Fitting a minibinder to a Streptomyces monooxygenase

How does a small protein hold a surface where nonpolar side chains lie among charges and backbone groups that need partners? That is the chemical problem posed by this site on an antibiotic biosynthesis monooxygenase from Streptomyces. Our 64-residue binder brings a helix, a loop, a strand and a second helix. The structures and effects described come from a predictive model and may not reflect real binding.

Target: MKVRDGCAEAFERTWRDAAAMTSDYPGALAQTMLRSPDDPLRYTITADWDSRENLAKYQLSEDRKALSATLDQLRESATKSLLDVVAHIGSSTASTTKGTVGT

Starting binder: QSLEEYFESLLPALLRPMFMEMMLDAAAAEEEEEGGKGKGRVRIVYEFDLERIARIVEEMLRQQ

Computed backbone of the complex, before any changes:
């Protein structure tokens, strides 16, 4: 369990760092990390983009080549889904919203 | 303990490129396939099992 706790902390910290760097990419809207309450070693990461942007070639390919075999195993351990967001309805408690006036 | 310290330094170095690639890979695949359609918002979902990730890292350490 203590090794698992250190792994979880490193996983979350690394994700926060990567998400902060990715938040500057054009089209990145939101990123979320979730953890299952019934399975505490199971995580879900979501990322929302405003549309399909084409910045895929900006990878650090040389660093990635040095870790390619390990990266393949890590990637295979994750399940990936791509979804269209059909609707997103949020609640805002901010009273001074500007939904009615143009300026 | 020493394994915990190793996870704190090595695991971020392995996970960061994976996270960056997964985010960018989704964008690239979508552009190539949609061509002129995808005007809507998209959501990418990844599910991880940290127990499996820890086993992968442990195996890598054993081989080094």
């Amino acid at each position: 369990m203590k090794v698992r706790d250190g792994c979880a902390e490193a996983f979350e910290r690394t994700w926060r760092d990567a998400a902060a760097m990715t938040s500057d990419y054009p089209g990145a809207l939101a990123q979320t990390m979730l953890r299952s309450p019934d399975d505490p070693l199971r995580y879900t990461i979501t990322a929302d983009w405003d549309s399909r942007e084409n910045l895929a070639k900006y990878q650090l390919s040389e660093d990635r080549k040095a870790l390619s075999a390990t990266l393949d195993q890590l990637r295979e351990s994750a399940t990936k889904s791509l979804l269209d967001v059909v609707a997103h309805i949020g609640s805002s408690t901010a009273s001074t919203t500007k939904g009615t006036v143009g300026t | 303990q020493s394994l915990e310290e190793y996870f704190e330094s090595l695991l971020p170095a392995l996970l960061r490129p994976m996270f960056m690639e997964m985010m960018l890979d989704a964008a690239a695949a979508e552009e190539e396939e949609e061509g002129g359609k995808g005007k809507g918002r998209v959501r990418i979902v990844y599910e991880f099992d940290l127990e499996r990730i820890a086993r992968i890292v442990e195996e890598m350490l054993r081989q080094q």

Each round changes the current lead, initially the starting binder, and only improvements carry forward.

Problem. In the binder's first helix, F19 contacts target F11, T14, W15, A18 and I45, while E21 pairs with target R64 and R75. Strand residue I44 hydrogen-bonds to target A47 through the backbone. What happens to binding with F19Y/E21I/I44A?

Solution. Predicted binding stays put, though the pose shifts. Y19 keeps target W15 and A18 and hydrogen-bonds to Q31, I21 trades salt bridges for packing on target L67, L71 and R75, and A44 keeps the backbone bond. Gains and losses may cancel.

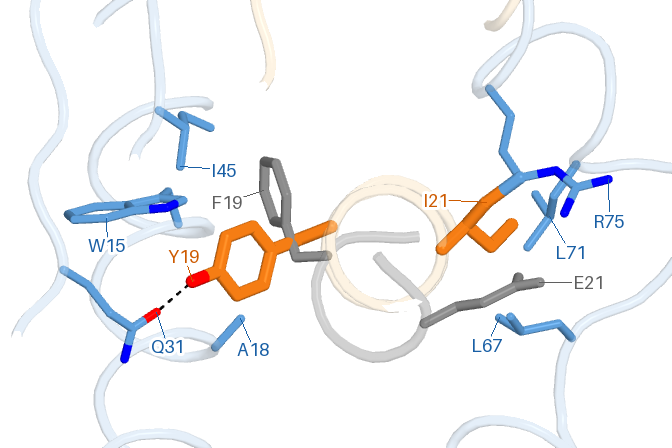
F19Y/E21I near target W15, Q31, L71 and R75, with old side chains gray, new ones orange and target residues blue. The close-ups each come from a single predicted structure, whose polar contacts are dashed; a bond that most other predictions lack is treated as absent in the text.

Problem. M60, in the second helix, rests on target T70. Would the M60N variant outcompete the current lead?

Solution. Plausibly not; the model has them evenly matched. Asparagine only grazes T70, so that contact seems dispensable.

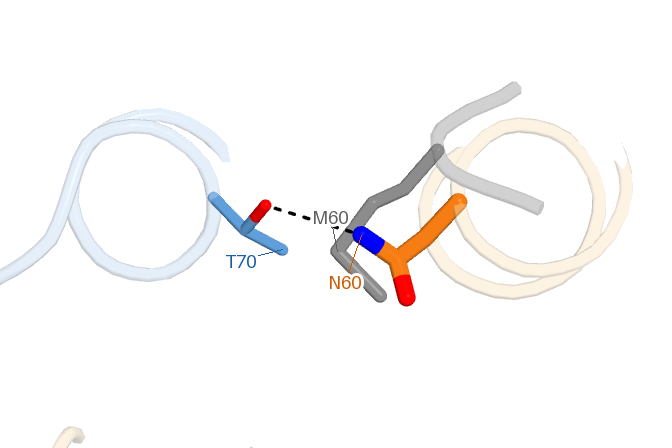
M60N beside target T70.

Problem. First-helix M20 touches target A18. On the strand, E47 makes a backbone bond to target T79, and D49 brushes target L41. Is M20W/E47M/D49W deleterious?

Solution. No, it is predicted to be neutral. W20 reaches target M21, Y58 and D63, M47 and W49 meet target R42, and W49 hydrogen-bonds to target D39. Added contacts need not bring a gain.

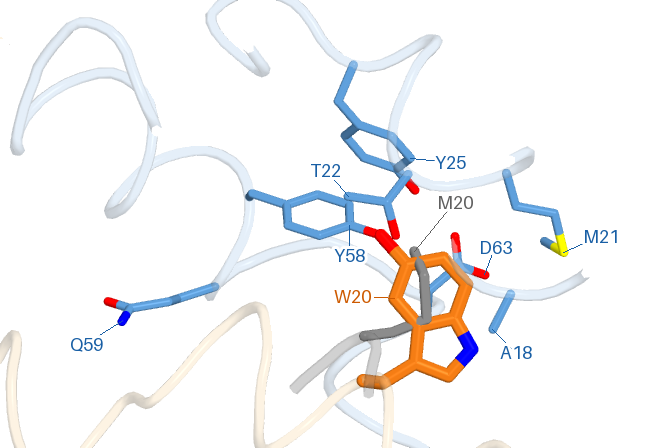
M20W among target A18, M21, Y58 and D63.

Problem. Strand residue Y46 bonds to the backbone of target I45 and leans on target K80. Is the binder worse after Y46M?

Solution. No, it is predicted to bind far better and becomes the current lead. Methionine keeps both interactions and also packs against I45. A flexible nonpolar chain probably fits here better than a rigid ring.

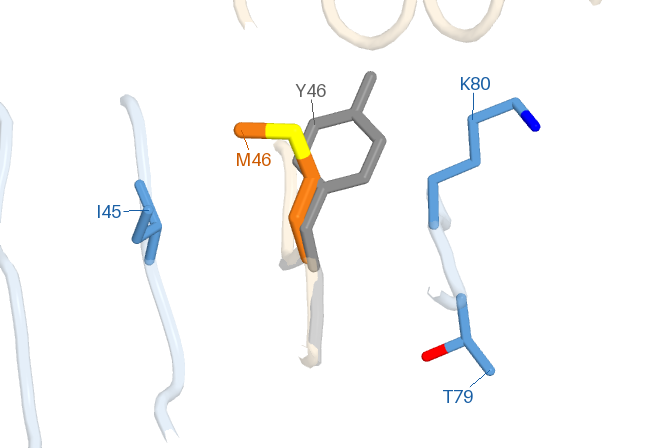
Y46M with target I45, T79 and K80.

Problem. Loop residue K37 hardly reaches target R52 and D84. What is the verdict on K37Y?

Solution. Unfavorable, with weaker predicted binding. Tyrosine finds no lasting partner. Contacts shift around binder E21 and D25, but nothing local explains the loss.

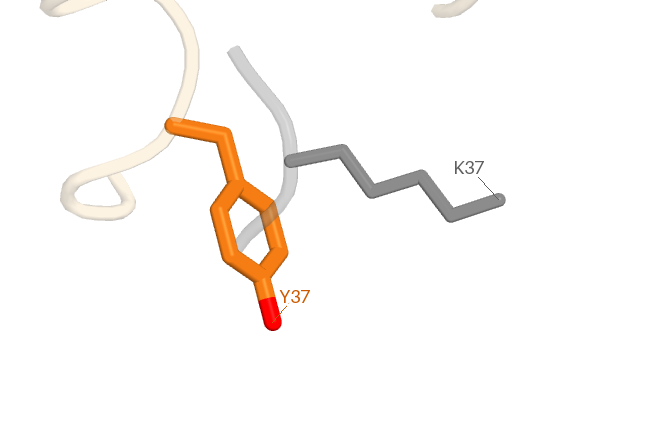
K37Y, with the old binder laid onto the new pose and no target residue close enough to draw.

Problem. Strand residue V45 packs against target T46 and makes a backbone bond to target S81. Does V45S raise binding?

Solution. It doesn't; it lowers predicted binding. Serine keeps the bond but loses T46. Valine's branched side chain probably supplies useful packing and favors the strand shape.

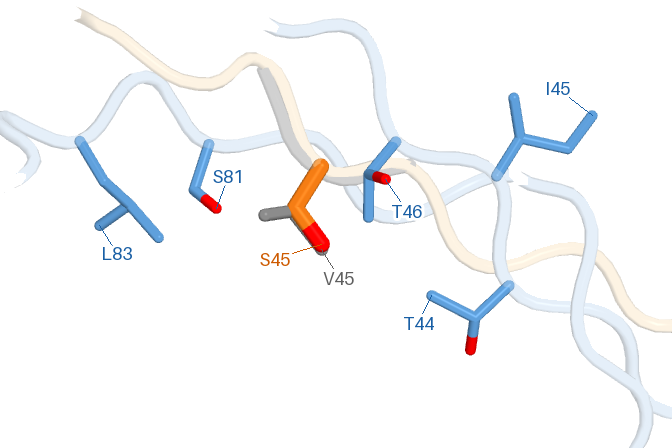
V45S with target T46, S81 and L83.

Problem. First-helix F7 touches target V3 and C7, and strand residue I44 now contacts target L55. Second-helix L50 sits among target C7, A8, F11, L41 and Y43. What happens with F7L/I44S/L50R?

Solution. Predicted binding decreases. L7 loses target V3, S44 gives up L55 while adding a hydrogen bond to target A47, and R50 loses target C7. Reduced nonpolar packing may be responsible, but this round cannot apportion blame.

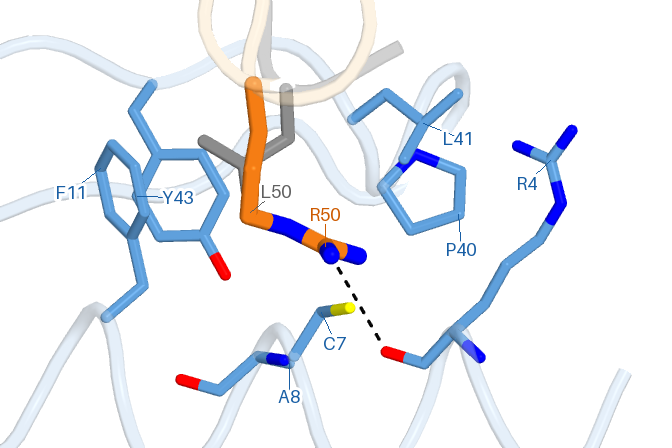
L50R among target C7, A8, F11, L41 and Y43.

Problem. I44 bonds to the backbone of target A47 and touches target L55. Would I44H outcompete the current lead?

Solution. No, the model suggests it would lose. Histidine keeps the bond but, like serine, loses L55, so that packing probably helps. The neutral round containing alanine came before I44 had this contact.

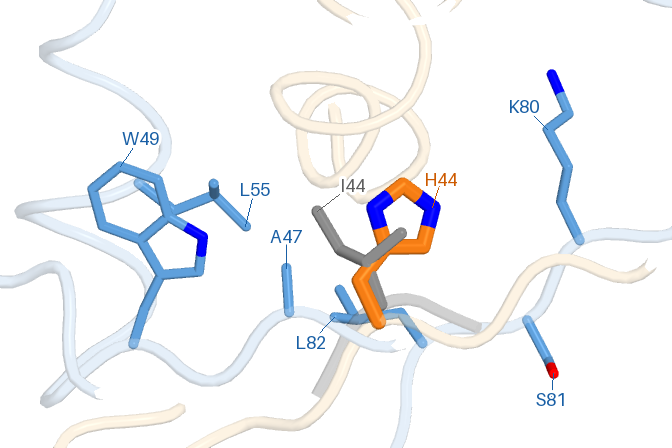
I44H near target A47, W49 and L55.

Problem. Along the first helix, P17 touches target L71, A29 has no regular partner, and E30 contacts target L82 and forms a salt bridge with target R52. Is P17M/A29Q/E30A deleterious?

Solution. No, it is predicted to be advantageous, and the current lead takes all three changes. M17 keeps L71, Q29 hydrogen-bonds to target K80 and touches L82, and A30 lies against target R52, L55 and A56. Removing proline may also steady the helix, but no change is tested alone.

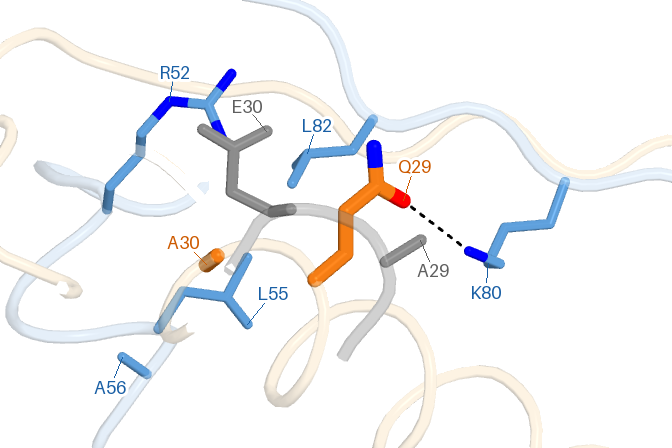
A29Q/E30A with target R52, L55, A56, K80 and L82.

Problem. Second-helix I56 lies against target Q73 and L74. Is the binder worse after I56T?

Solution. No, it is expected to bind about the same. Threonine loses Q73 but keeps L74, which may be enough.

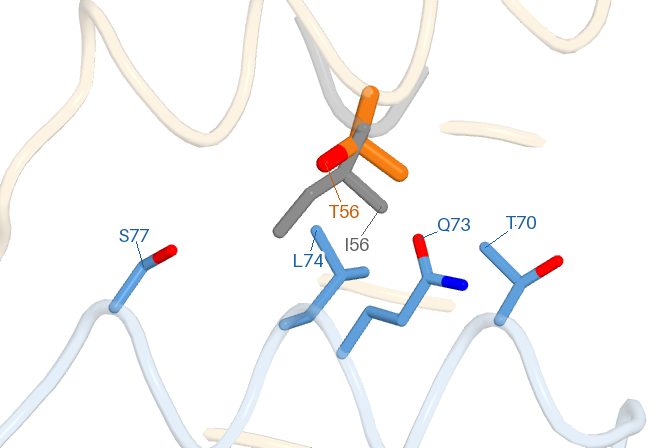
I56T beside target Q73 and L74.

Problem. First-helix D25 forms a salt bridge with target R75 and touches target K80. What is the verdict on D25A?

Solution. Neutral, with predicted binding unchanged. Alanine retains only K80. The bridge may be redundant, since binder E21 also pairs with R75.

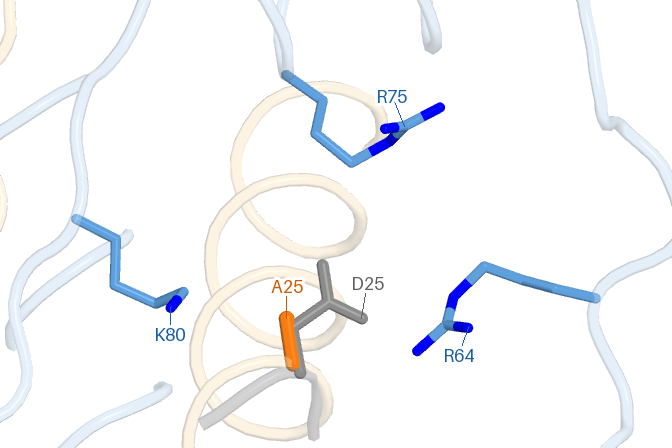
D25A near target R64, R75 and K80.

Problem. First-helix L15 nestles against target A10, F11 and T14. Does L15Y raise binding?

Solution. It doesn't; predicted binding falls sharply. Tyrosine keeps only F11, while binder F19 loses F11 and binder F7 loses target V3. The larger ring probably disturbs how the helix sits.

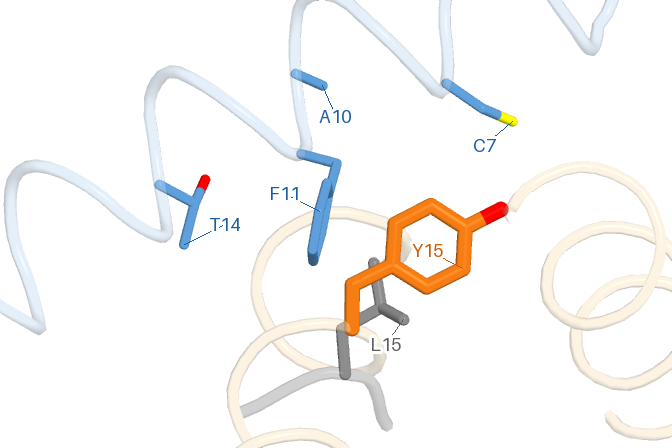
L15Y with target A10, F11 and T14.

Problem. Take the same leucine, on target A10, F11 and T14. What happens with L15D?

Solution. Predicted binding decreases greatly. Aspartate abandons all of them and merely skims target A18. A charge is probably costly on this nonpolar patch, and both replacements suggest a need for leucine's shape and oiliness.

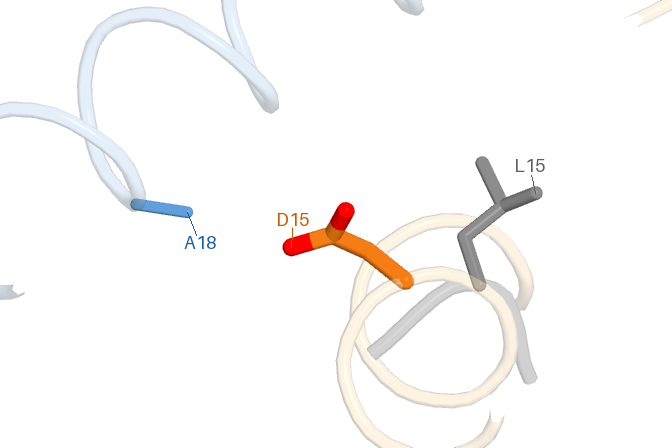
L15D near target A18, with the old binder laid onto the new pose.

Problem. Second-helix A54 just brushes target V3 and C7. Would A54S outcompete the current lead?

Solution. Plausibly not; they look evenly matched in the prediction. Serine meets target R4, apparently too small a difference to matter.

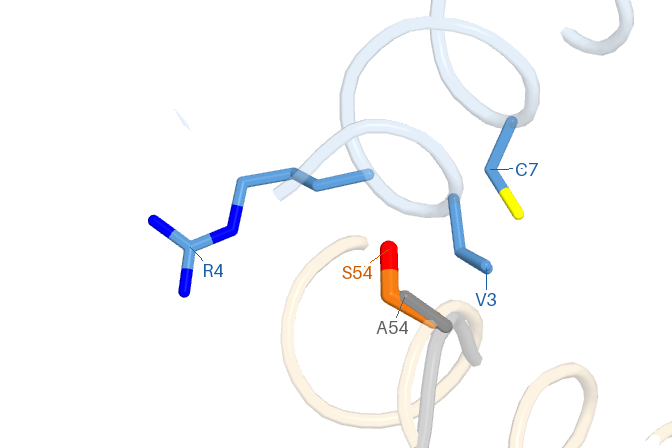
A54S near target V3, R4 and C7.

Problem. First-helix A26 makes glancing contact with target L55, K80 and L82. Is A26Q deleterious?

Solution. No, the model finds it neutral. Glutamine only skirts these residues and target S81, suggesting spare room but little to grip.

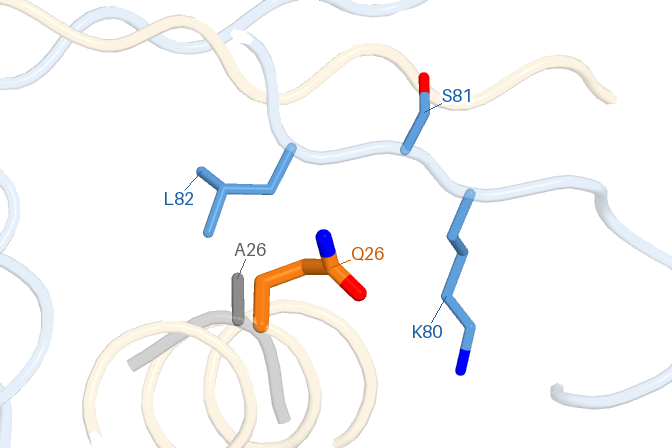
A26Q beside target K80, S81 and L82.

Problem. L50 now packs among target A8, F11, L41 and Y43, with a backbone bond to L41. Is the binder worse after L50R alone?

Solution. Yes, it is predicted to bind far worse. Arginine keeps those contacts, but probably pays for placing a charge in nonpolar surroundings, and binder F19 loses target F11. This change may also have contributed to the loss with F7L/I44S/L50R.

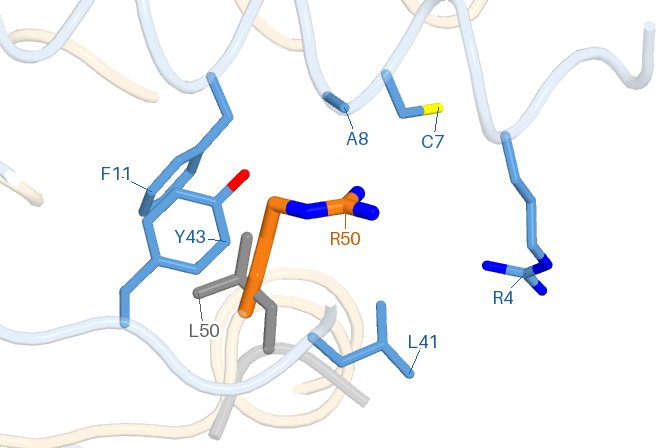
L50R among target A8, F11, L41 and Y43.

Problem. Second-helix E51 touches target L41 and forms a salt bridge with target R4. What is the verdict on E51S?

Solution. Neutral; computed binding is unchanged. Serine loses the bridge and scarcely reaches L41. Water may satisfy these charges about as well as they satisfy each other.

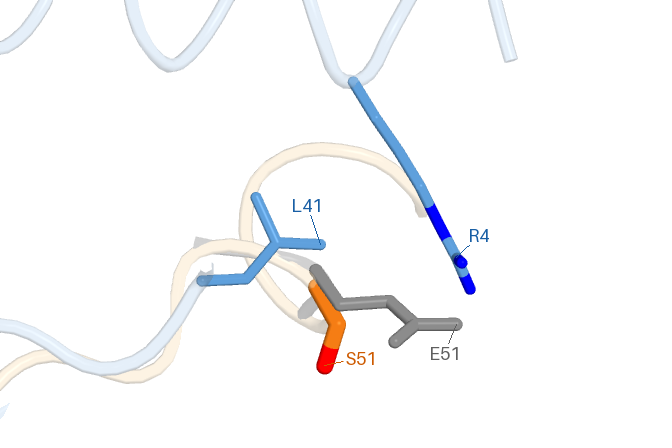
E51S with target R4 and L41.

Problem. First-helix P12 now only grazes target T14. Does P12I raise binding?

Solution. It does in the prediction, and joins the current lead. Isoleucine packs against target A10, while binder E8 gains a salt bridge to target R13 and binder R16 meets T14. Replacing proline also restores a backbone NH, which may steady the helix.

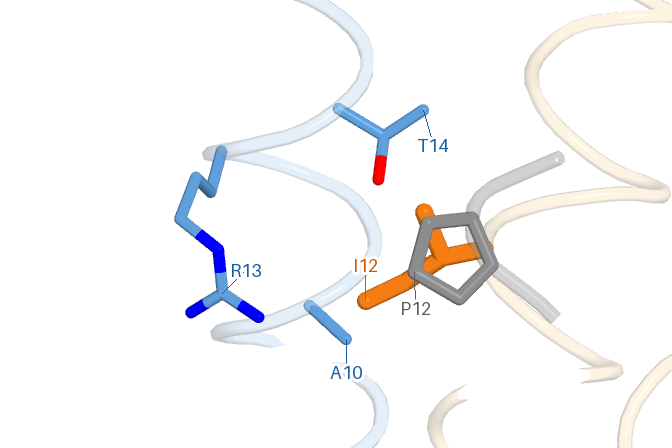
P12I with target A10, R13 and T14.

The best design carries P12I/P17M/A29Q/E30A/Y46M. It is predicted to bind far better than the start, and its interface is modelled with confidence.

Final binder: QSLEEYFESLLIALLRMMFMEMMLDAAAQAEEEEGGKGKGRVRIVMEFDLERIARIVEEMLRQQ

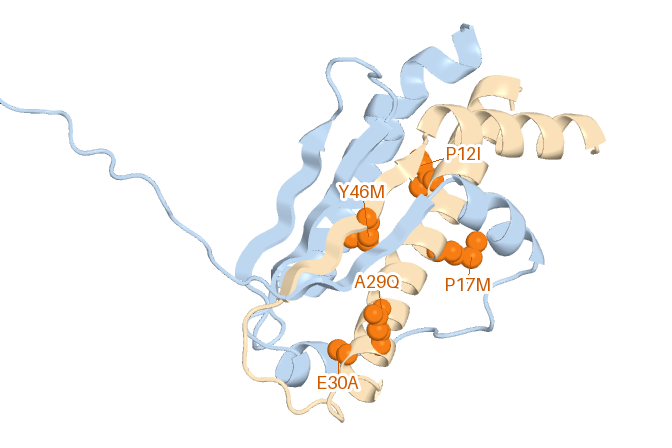
The final complex, with the target pale blue, the binder pale orange and side chains that differ from the start as orange spheres.

What does this target want? The predictions favor well-fitted nonpolar side chains around target F11, especially binder L15 and L50, alongside F19 and F48. They favor a strand bonded to the target's backbone on both sides, with isoleucine at binder position 44 against target L55, valine at 45, and flexible methionine at 46 against target I45 and K80. In the first helix they favor isoleucine over proline at 12, and M17, Q29 and A30 as a group.

The salt bridges of binder D25 and E51 look individually optional, and binder positions 26, 54, 56 and 60 tolerate the polar changes tried. The predictions argue against charge at binder positions 15 and 50, polar replacements at 44 and 45, and tyrosine at 15, 37 or 46.